Biochemist: How does a binder cover a surface where greasy side chains alternate with charged ones? That is the problem at this site on Receptor-like protein 12 from Gossypium.

The target sequence, possibly a single domain, is MNKLHGTIPSTFAKRCALKNLNLNSNHLEGSLTPSITNCKDLQVLDVGNNMINDSFPHWIETLSELQVLVLHSNKFHGPITAPTSSGSLPKLRIVDLSCNNFFGPLPTGYIKNF

The starting minibinder is MLEDLKSIQFLLIYPDGEIEAIYKDGDIWYRETFDKDGELISEYSSKEKIKNFPKDENYIGRYQDKNGNEVYKSYKEFKDELIKEILENQ

Co-folded model of the target and the binder:
């Protein structure tokens, strides 16, 4: 895939069957869309190395099959928020939030709620 | 007013639940690791930016593969292989 530009689509289909959403190393900008949660089977969400400008996508906690979250090298900002319920992301194996503009306390208890 | 200025430069949560973080707080850089319960295991601090982030070109990290075995690879190699394994097991 060559470099993609613009924003991530604002809506994903309600019956999205994607298991892998890999948009790494493109020229995407704007925000992520919560409609990604329509892809209930999603295992990999990788949007690293783009120009996405958003707060932490708290809605990922509804993606119960998620194993890999990569937000690396974007313009994410604000605090990293823990999921609202313990054990909401039981299959999560990698979370890479590096090289963004996140601030605030380290989420040392975050893994228990992922 | 400069109260909580931790700038999180690197955060990786490993499959075994350990957390590795590199952040700047004020003028000091910190590299900290935490166990799966969130307890601090180790800490390093420096007035200079901490190089050799796990993702840096020559950094070789210690990871666990899907079977729990220790492996030594770059972060990119580890991540790409893990993703491939996840998607192939479907």
């Amino acid at each position: 895939m060559n470099k993609l530009h613009g924003t991530i689509p604002s809506t994903f289909a309600k019956r999205c069957a994607l298991k892998n959403l890999n948009l790494n190393s493109n020229h995407l900008e704007g925000s992520l869309t919560p409609s990604i949660t329509n892809c209930k089977d999603l295992q990999v969400l990788d949007v690293g190395n783009n120009m996405i400008n958003d707060s932490f996508p708290h809605w990922i906690e509804t993606l119960s099959e998620l194993q890999v979250l990569v937000l690396h090298s974007n313009k994410f900002h604000g605090p990293i928020t823990a999921p609202t319920s313990s054990g909401s992301l039981p299959k999560l194996r990698i979370v890479d939030l590096s090289c963004n503009n996140f601030f605030g306390p380290l989420p040392t208890g975050y893994i228990k709620n992922f | 007013m400069l109260e909580d200025l931790k700038s999180i430069q690197f955060l990786l949560i490993y499959p075994d639940g350990e957390i590795e973080a590199i952040y700047k707080d004020g003028d000091i850089w910190y590299r900290e690791t935490f166990d799966k319960d969130g307890e601090l295991i180790s800490e390093y601090s420096s007035k200079e930016k901490i190089k050799n982030f796990p993702k840096d070109e020559n950094y070789i990290g210690r990871y666990q593969d899907k079977n729990g075995n220790e492996v030594y690879k770059s972060y990119k190699e580890f991540k790409d292989e893990l993703i491939k394994e996840i998607l192939e097991n479907q």

Structural biologist: The binder pairs its first strand with the target's backbone and lays its second helix across the neighbouring sheet. All structures and binding effects here are computed predictions, not measurements. Each step alters the parent, the best design so far.

Biochemist: Binder A21 rests on target L106, and helix residue F78 on target I94. Is A21K with F78A enhancing, neutral or detrimental?

Structural biologist: Strongly detrimental in the prediction, with no reliable bound arrangement. Lysine may crowd a nonpolar contact while alanine leaves a gap, but the two effects can't be separated.

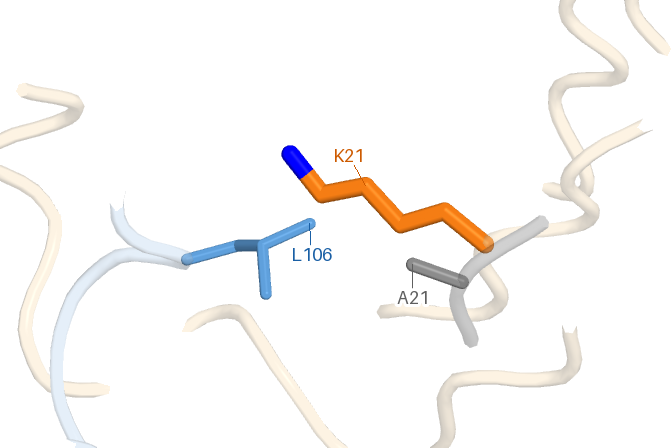
Binder change A21K beside target L106, with the old side chain gray, the new one orange and the target blue. Throughout, dashed lines are the polar contacts of just the one model drawn; the text follows the consensus of the predictions, so the two can differ.

Biochemist: On the second helix, L82 touches target R93 and I94. Does binding get worse or better with L82F?

Structural biologist: Most likely neither, as modelled, so leucine stays. The ring keeps both contacts and reaches target V68, without evident benefit.

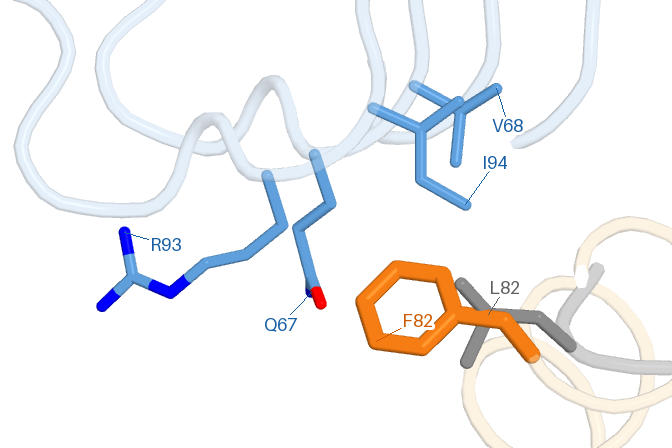
L82F among target Q67, V68, R93 and I94.

Biochemist: Back to A21, on the second strand against target L106. Should A21Q alone bind worse than the parent?

Structural biologist: Yes, it is predicted to bind far worse, and its placement becomes uncertain. Together with the lysine variant, that suggests little room here for a long polar side chain.

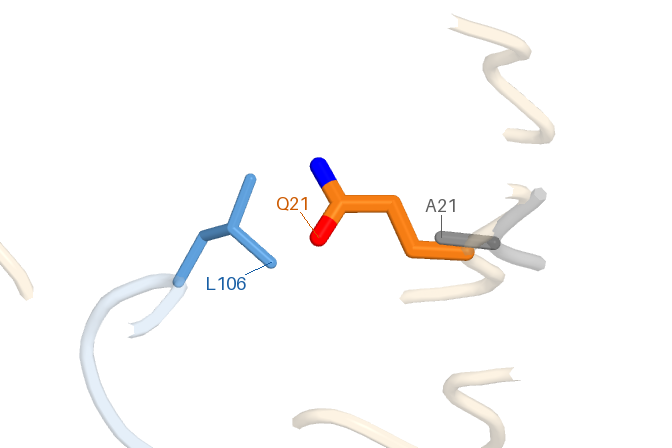
A21Q beside target L106.

Biochemist: Loop residue I8 contacts target F102 and L106, the D37 backbone hydrogen-bonds to target K112, and helix residue I83 covers target V44 and V68. How would you classify I8M, D37Q and I83G together?

Structural biologist: As very detrimental to predicted affinity. No convincing complex emerges. Glycine removes packing and tends to destabilize helices, making it a plausible but unproven cause.

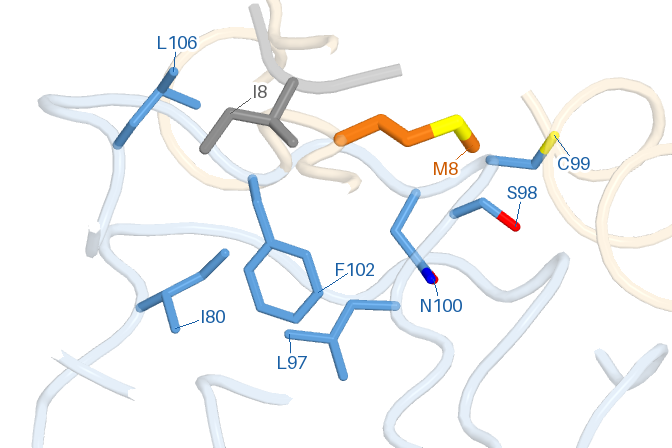
I8M superposed on the parent near target I80, L97, F102 and L106.

Biochemist: Strand residue F10 grazes target S98. On the helix, K79 forms a salt bridge with target D46 and touches I94, while binder I86 meets target Q43 and Q67. Worse or better with F10E, K79H and I86L?

Structural biologist: Much worse is the expectation, with no dependable binding mode. Mostly neutral histidine probably loses the salt bridge, and glutamate may be repelled by target D96.

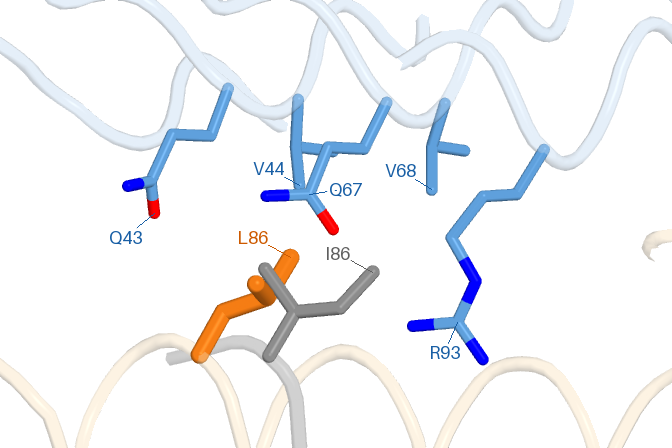
I86L near target Q43, V44, Q67, V68 and R93.

Biochemist: Helix residue Y75 lies against target D96 and hydrogen-bonds to it. Should Y75N bind worse than the parent?

Structural biologist: Yes, worse by prediction, so we keep the starting design. The new contacts are uncertain, but asparagine may be too short to replace the ring's packing.

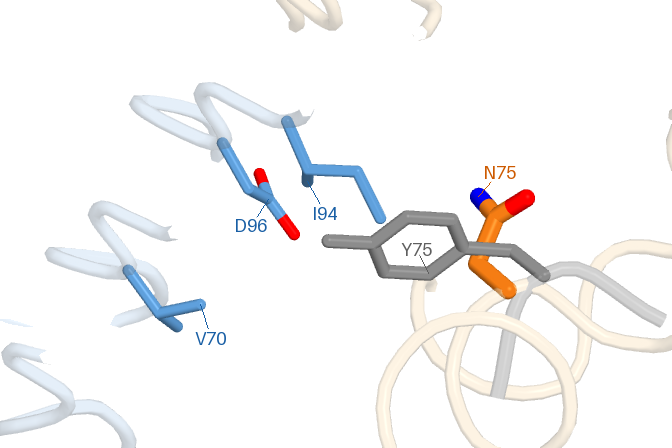
Y75N near target V70, I94 and D96.

Biochemist: In the first strand, L11 pairs its backbone with target L97 and leans on L97 and P107. Is L11I enhancing, neutral or detrimental?

Structural biologist: Greatly enhancing, as computed, and it becomes the parent. I11 pairs with target V95 instead and nestles against V95 and F114. Binder Q9 and L12 gain contacts with target S98 and I94 respectively, while binder A21 and F34 leave target L106. Isoleucine's beta branching favors extended backbone, which may help the strand settle into this different pairing.

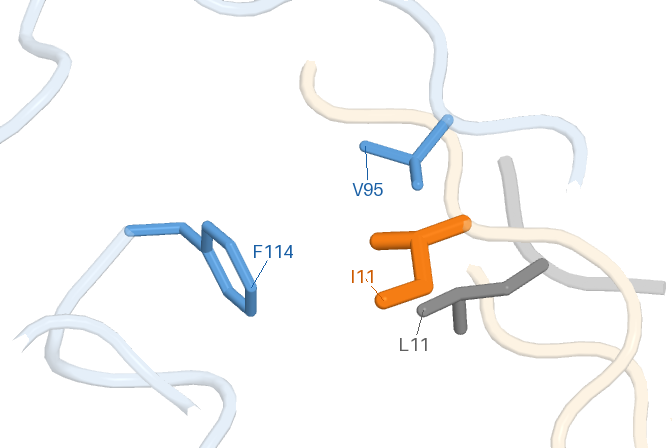
L11I, with both binders superposed, beside target V95 and F114.

Biochemist: Loop residue S7 now just brushes target F102, and binder Y75 still bonds to target D96. Does binding get worse or better with S7N and Y75F?

Structural biologist: Better, the prediction says, and both carry forward. N7 hydrogen-bonds to the backbone of target F102 and touches F103, while F75 only skims target I94 and D96. Binder I8 gains a backbone bond to target F102, K79 a salt bridge to target D96, and A21 its old contact, though I83 loses target V44. A better anchored loop may contribute, and the tyrosine hydroxyl appears dispensable.

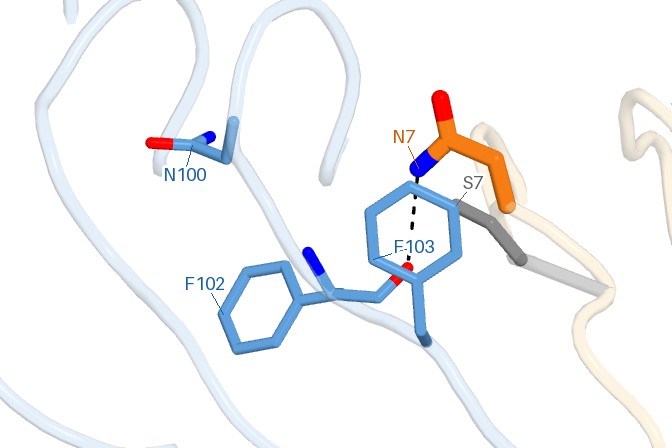
S7N beside target N100, F102 and F103.

Biochemist: Binder F10 now lies over target D96 and S98, while F53, in the first helix, has no lasting target contact. Should F10R with F53E bind worse than the parent?

Structural biologist: Yes, far worse as modelled, with no trustworthy placement. Glutamate might disturb the binder's own packing, but the interface contacts don't settle it.

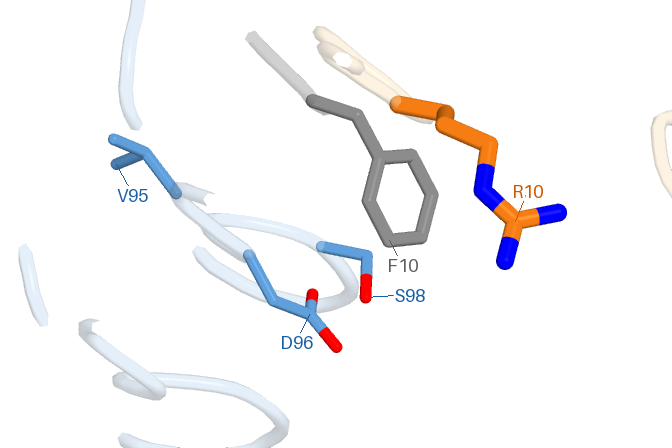
F10R superposed on the parent near target V95, D96 and S98.

Biochemist: Binder I8 touches target I80 and shares a backbone bond with F102. D65, on the binder's fifth strand, hardly reaches target R93. How do you classify I8V with D65V?

Structural biologist: Severely detrimental, by prediction. The complex is too uncertain to show whether the shorter loop side chain or the lost charge matters more.

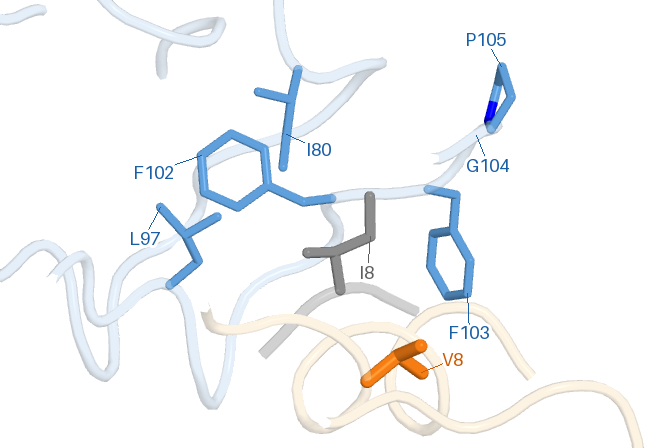
I8V superposed on the parent near target I80, L97 and F102.

Biochemist: With binder I8 on target I80 and F102, F10 on target D96 and S98, and F78 on target I94, is binding worse or better with I8V, F10R and F78Y?

Structural biologist: Better in the prediction, giving a new parent. The binder shifts: V8 meets target L106, R10 lies against target D96, and Y78 only grazes target R93 and I94. Binder N7 trades its earlier contacts for a backbone bond to target G104, which binder K6 loses, while L2 and I11 reach target F114 and I111 respectively. Arginine plausibly suits the acidic neighbour, although no salt bridge appears. The preceding two setbacks may therefore stem from F53E and D65V, or depend on the combination.

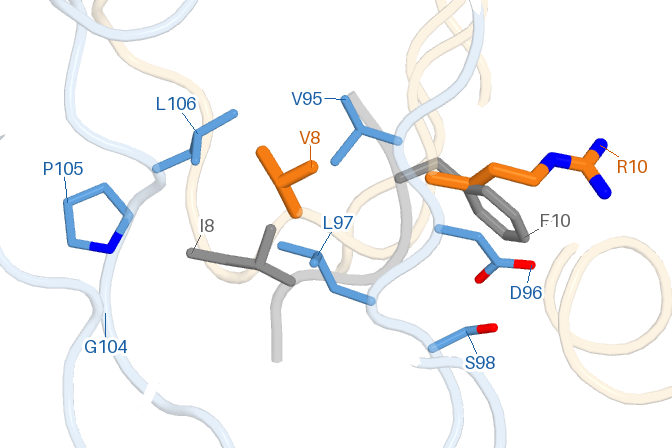
I8V and F10R near target D96, S98 and L106.

Biochemist: Near the binder's ends, E3 touches target T108, and Q90 hydrogen-bonds to target K19 and Q43. Should E3T with Q90Y bind worse than the parent?

Structural biologist: Yes, it is expected to bind far worse. Y90 still rests on K19 but loses both bonds, and T3 scarcely meets target G104 and P105. The binder shifts, its D4 and L5 gaining contacts as L2, N7 and V8 lose theirs. Either end could be responsible.

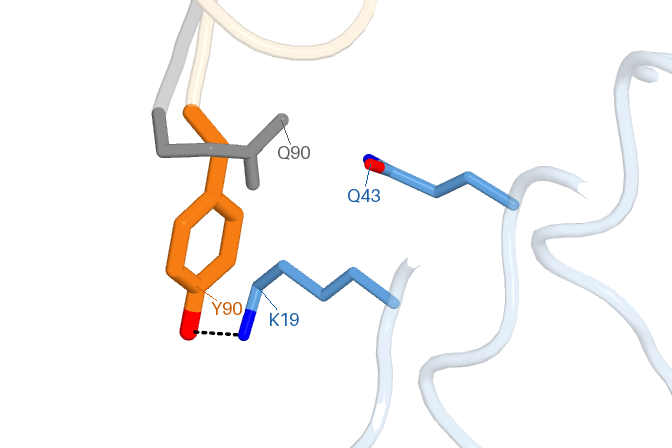
Q90Y beside target K19 and Q43.

Biochemist: Along the first strand, I11 contacts target I111 and F114, L12 covers target I94, and I13 meets target L92, R93 and I111. Their backbone pairs with target V95 and R93. Are I11F, L12Q and I13E together enhancing, neutral or detrimental?

Structural biologist: Highly detrimental, as computed, leaving no credible complex. Polar groups probably pay a price for shedding water against this greasy patch, and phenylalanine may fit poorly.

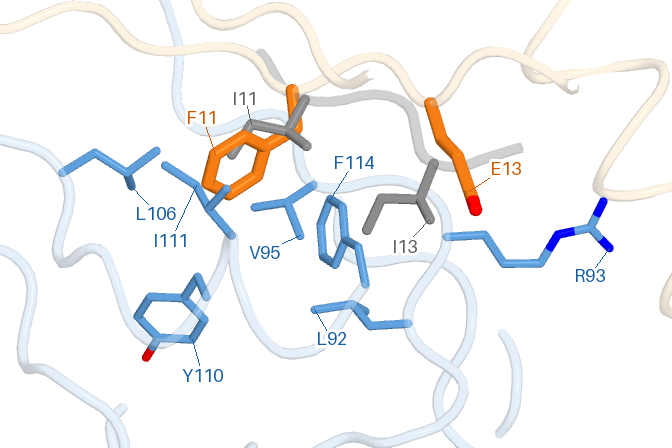
I11F and I13E near target L92, R93, V95, I111 and F114.

Biochemist: On that strand, R10 touches target D96, L12 touches target I94, and Y14 has no consistent partner. Worse or better with R10V, L12A and Y14N?

Structural biologist: Far worse, according to the prediction. V10 keeps the D96 contact, but A12 and N14 merely brush target R93. Binder F75 and Y78 gain contacts, yet I11 loses target I111, E57 its bond to target N49, and K79 its bridge to target D46. Uncovering I94 may loosen the wider interface.

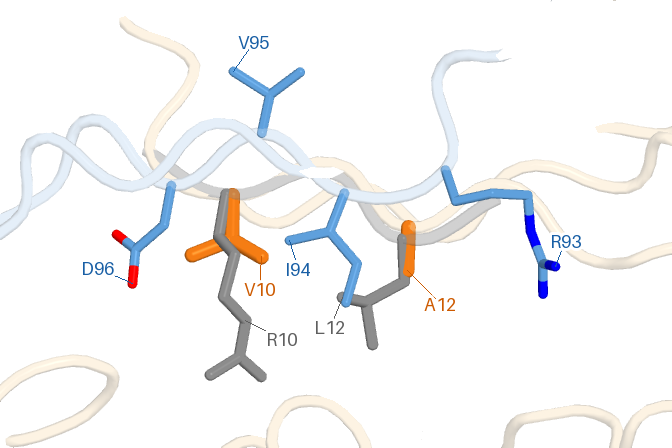
R10V and L12A along target R93, I94, V95 and D96.

Biochemist: Binder N7 has its backbone bond to target G104, and Q90 its bonds to target K19 and Q43. Should N7H with Q90K bind worse than the parent?

Structural biologist: Yes, worse as modelled. H7 touches target F103 and bonds to the G104 backbone, but K90 holds no lasting contact, perhaps repelled by K19. Binder I11 and I13 also lose target I111.

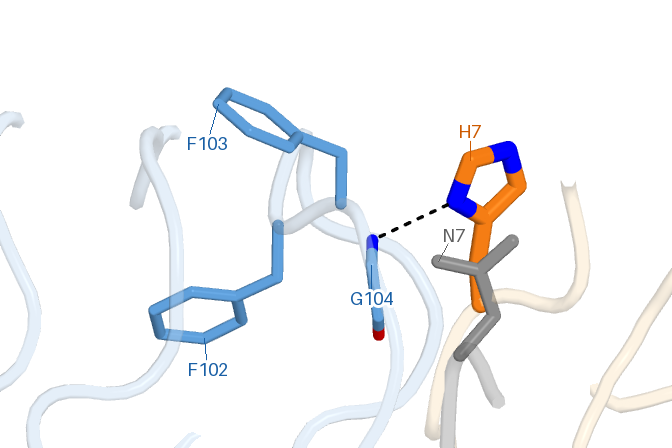
N7H beside target F102, F103 and G104.

Biochemist: Binder Y14 lacks a regular partner, K79 bridges to target D46 and touches I94, and helix residue L87 meets target K19 and N20. How would you classify Y14E, K79E and L87V?

Structural biologist: Sharply detrimental to predicted binding, with no reliable placement. Reversing a charge near target D46 and D96 probably causes repulsion, though that change isn't isolated.

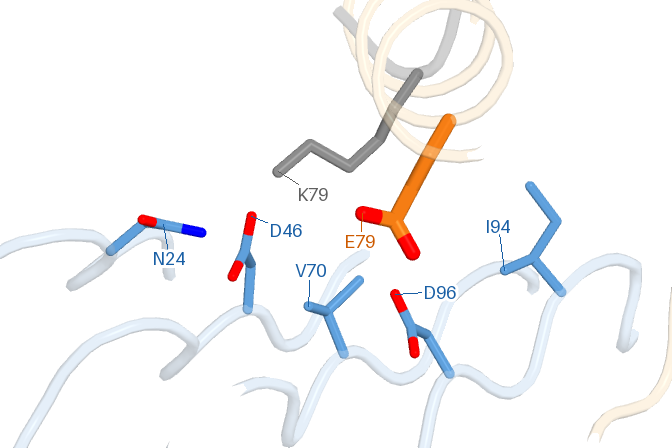
K79E near target N24, D46, V70, I94 and D96.

Biochemist: Which design comes out best overall?

Structural biologist: The one carrying S7N, I8V, F10R, L11I, Y75F and F78Y. It is predicted to bind far better than the start, with a confidently modelled interface.

Its sequence is MLEDLKNVQRILIYPDGEIEAIYKDGDIWYRETFDKDGELISEYSSKEKIKNFPKDENYIGRYQDKNGNEVYKSFKEYKDELIKEILENQ

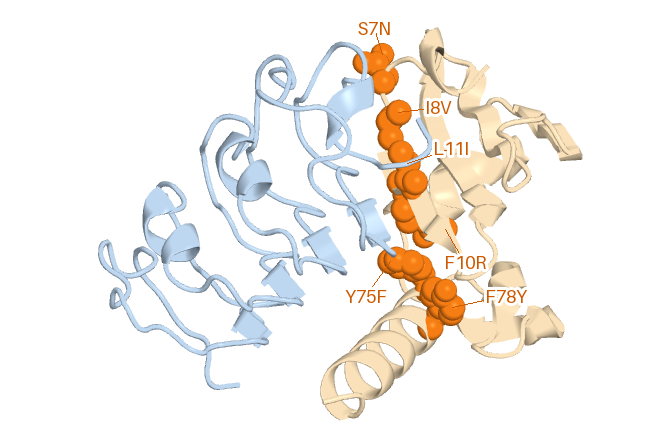
The whole final complex, with the target pale blue, the binder pale orange and side chains that differ from the start as orange spheres.

Biochemist: So what does this target want from a binder?

Structural biologist: The predictions favor a strand paired with the target's backbone from R93 to S98, with aliphatic side chains at binder positions 11 to 13. Isoleucine at 11 is the only improvement traced to a single change. Binder N7, V8, R10, F75 and Y78 are supported only in combination.

On the helix, they favor aromatic rings at 75 and 78, a positive K79 facing target D46, and nonpolar packing from 82, 83, 86 and 87. Beyond it, the Q90 amide suits target K19 and Q43. They argue against long polar residues at binder position 21 and asparagine at 75. Less certainly, since those changes come in groups, avoid polar or tiny residues at 12, acids at 13 or 79, glycine at 83, and lysine or tyrosine at 90.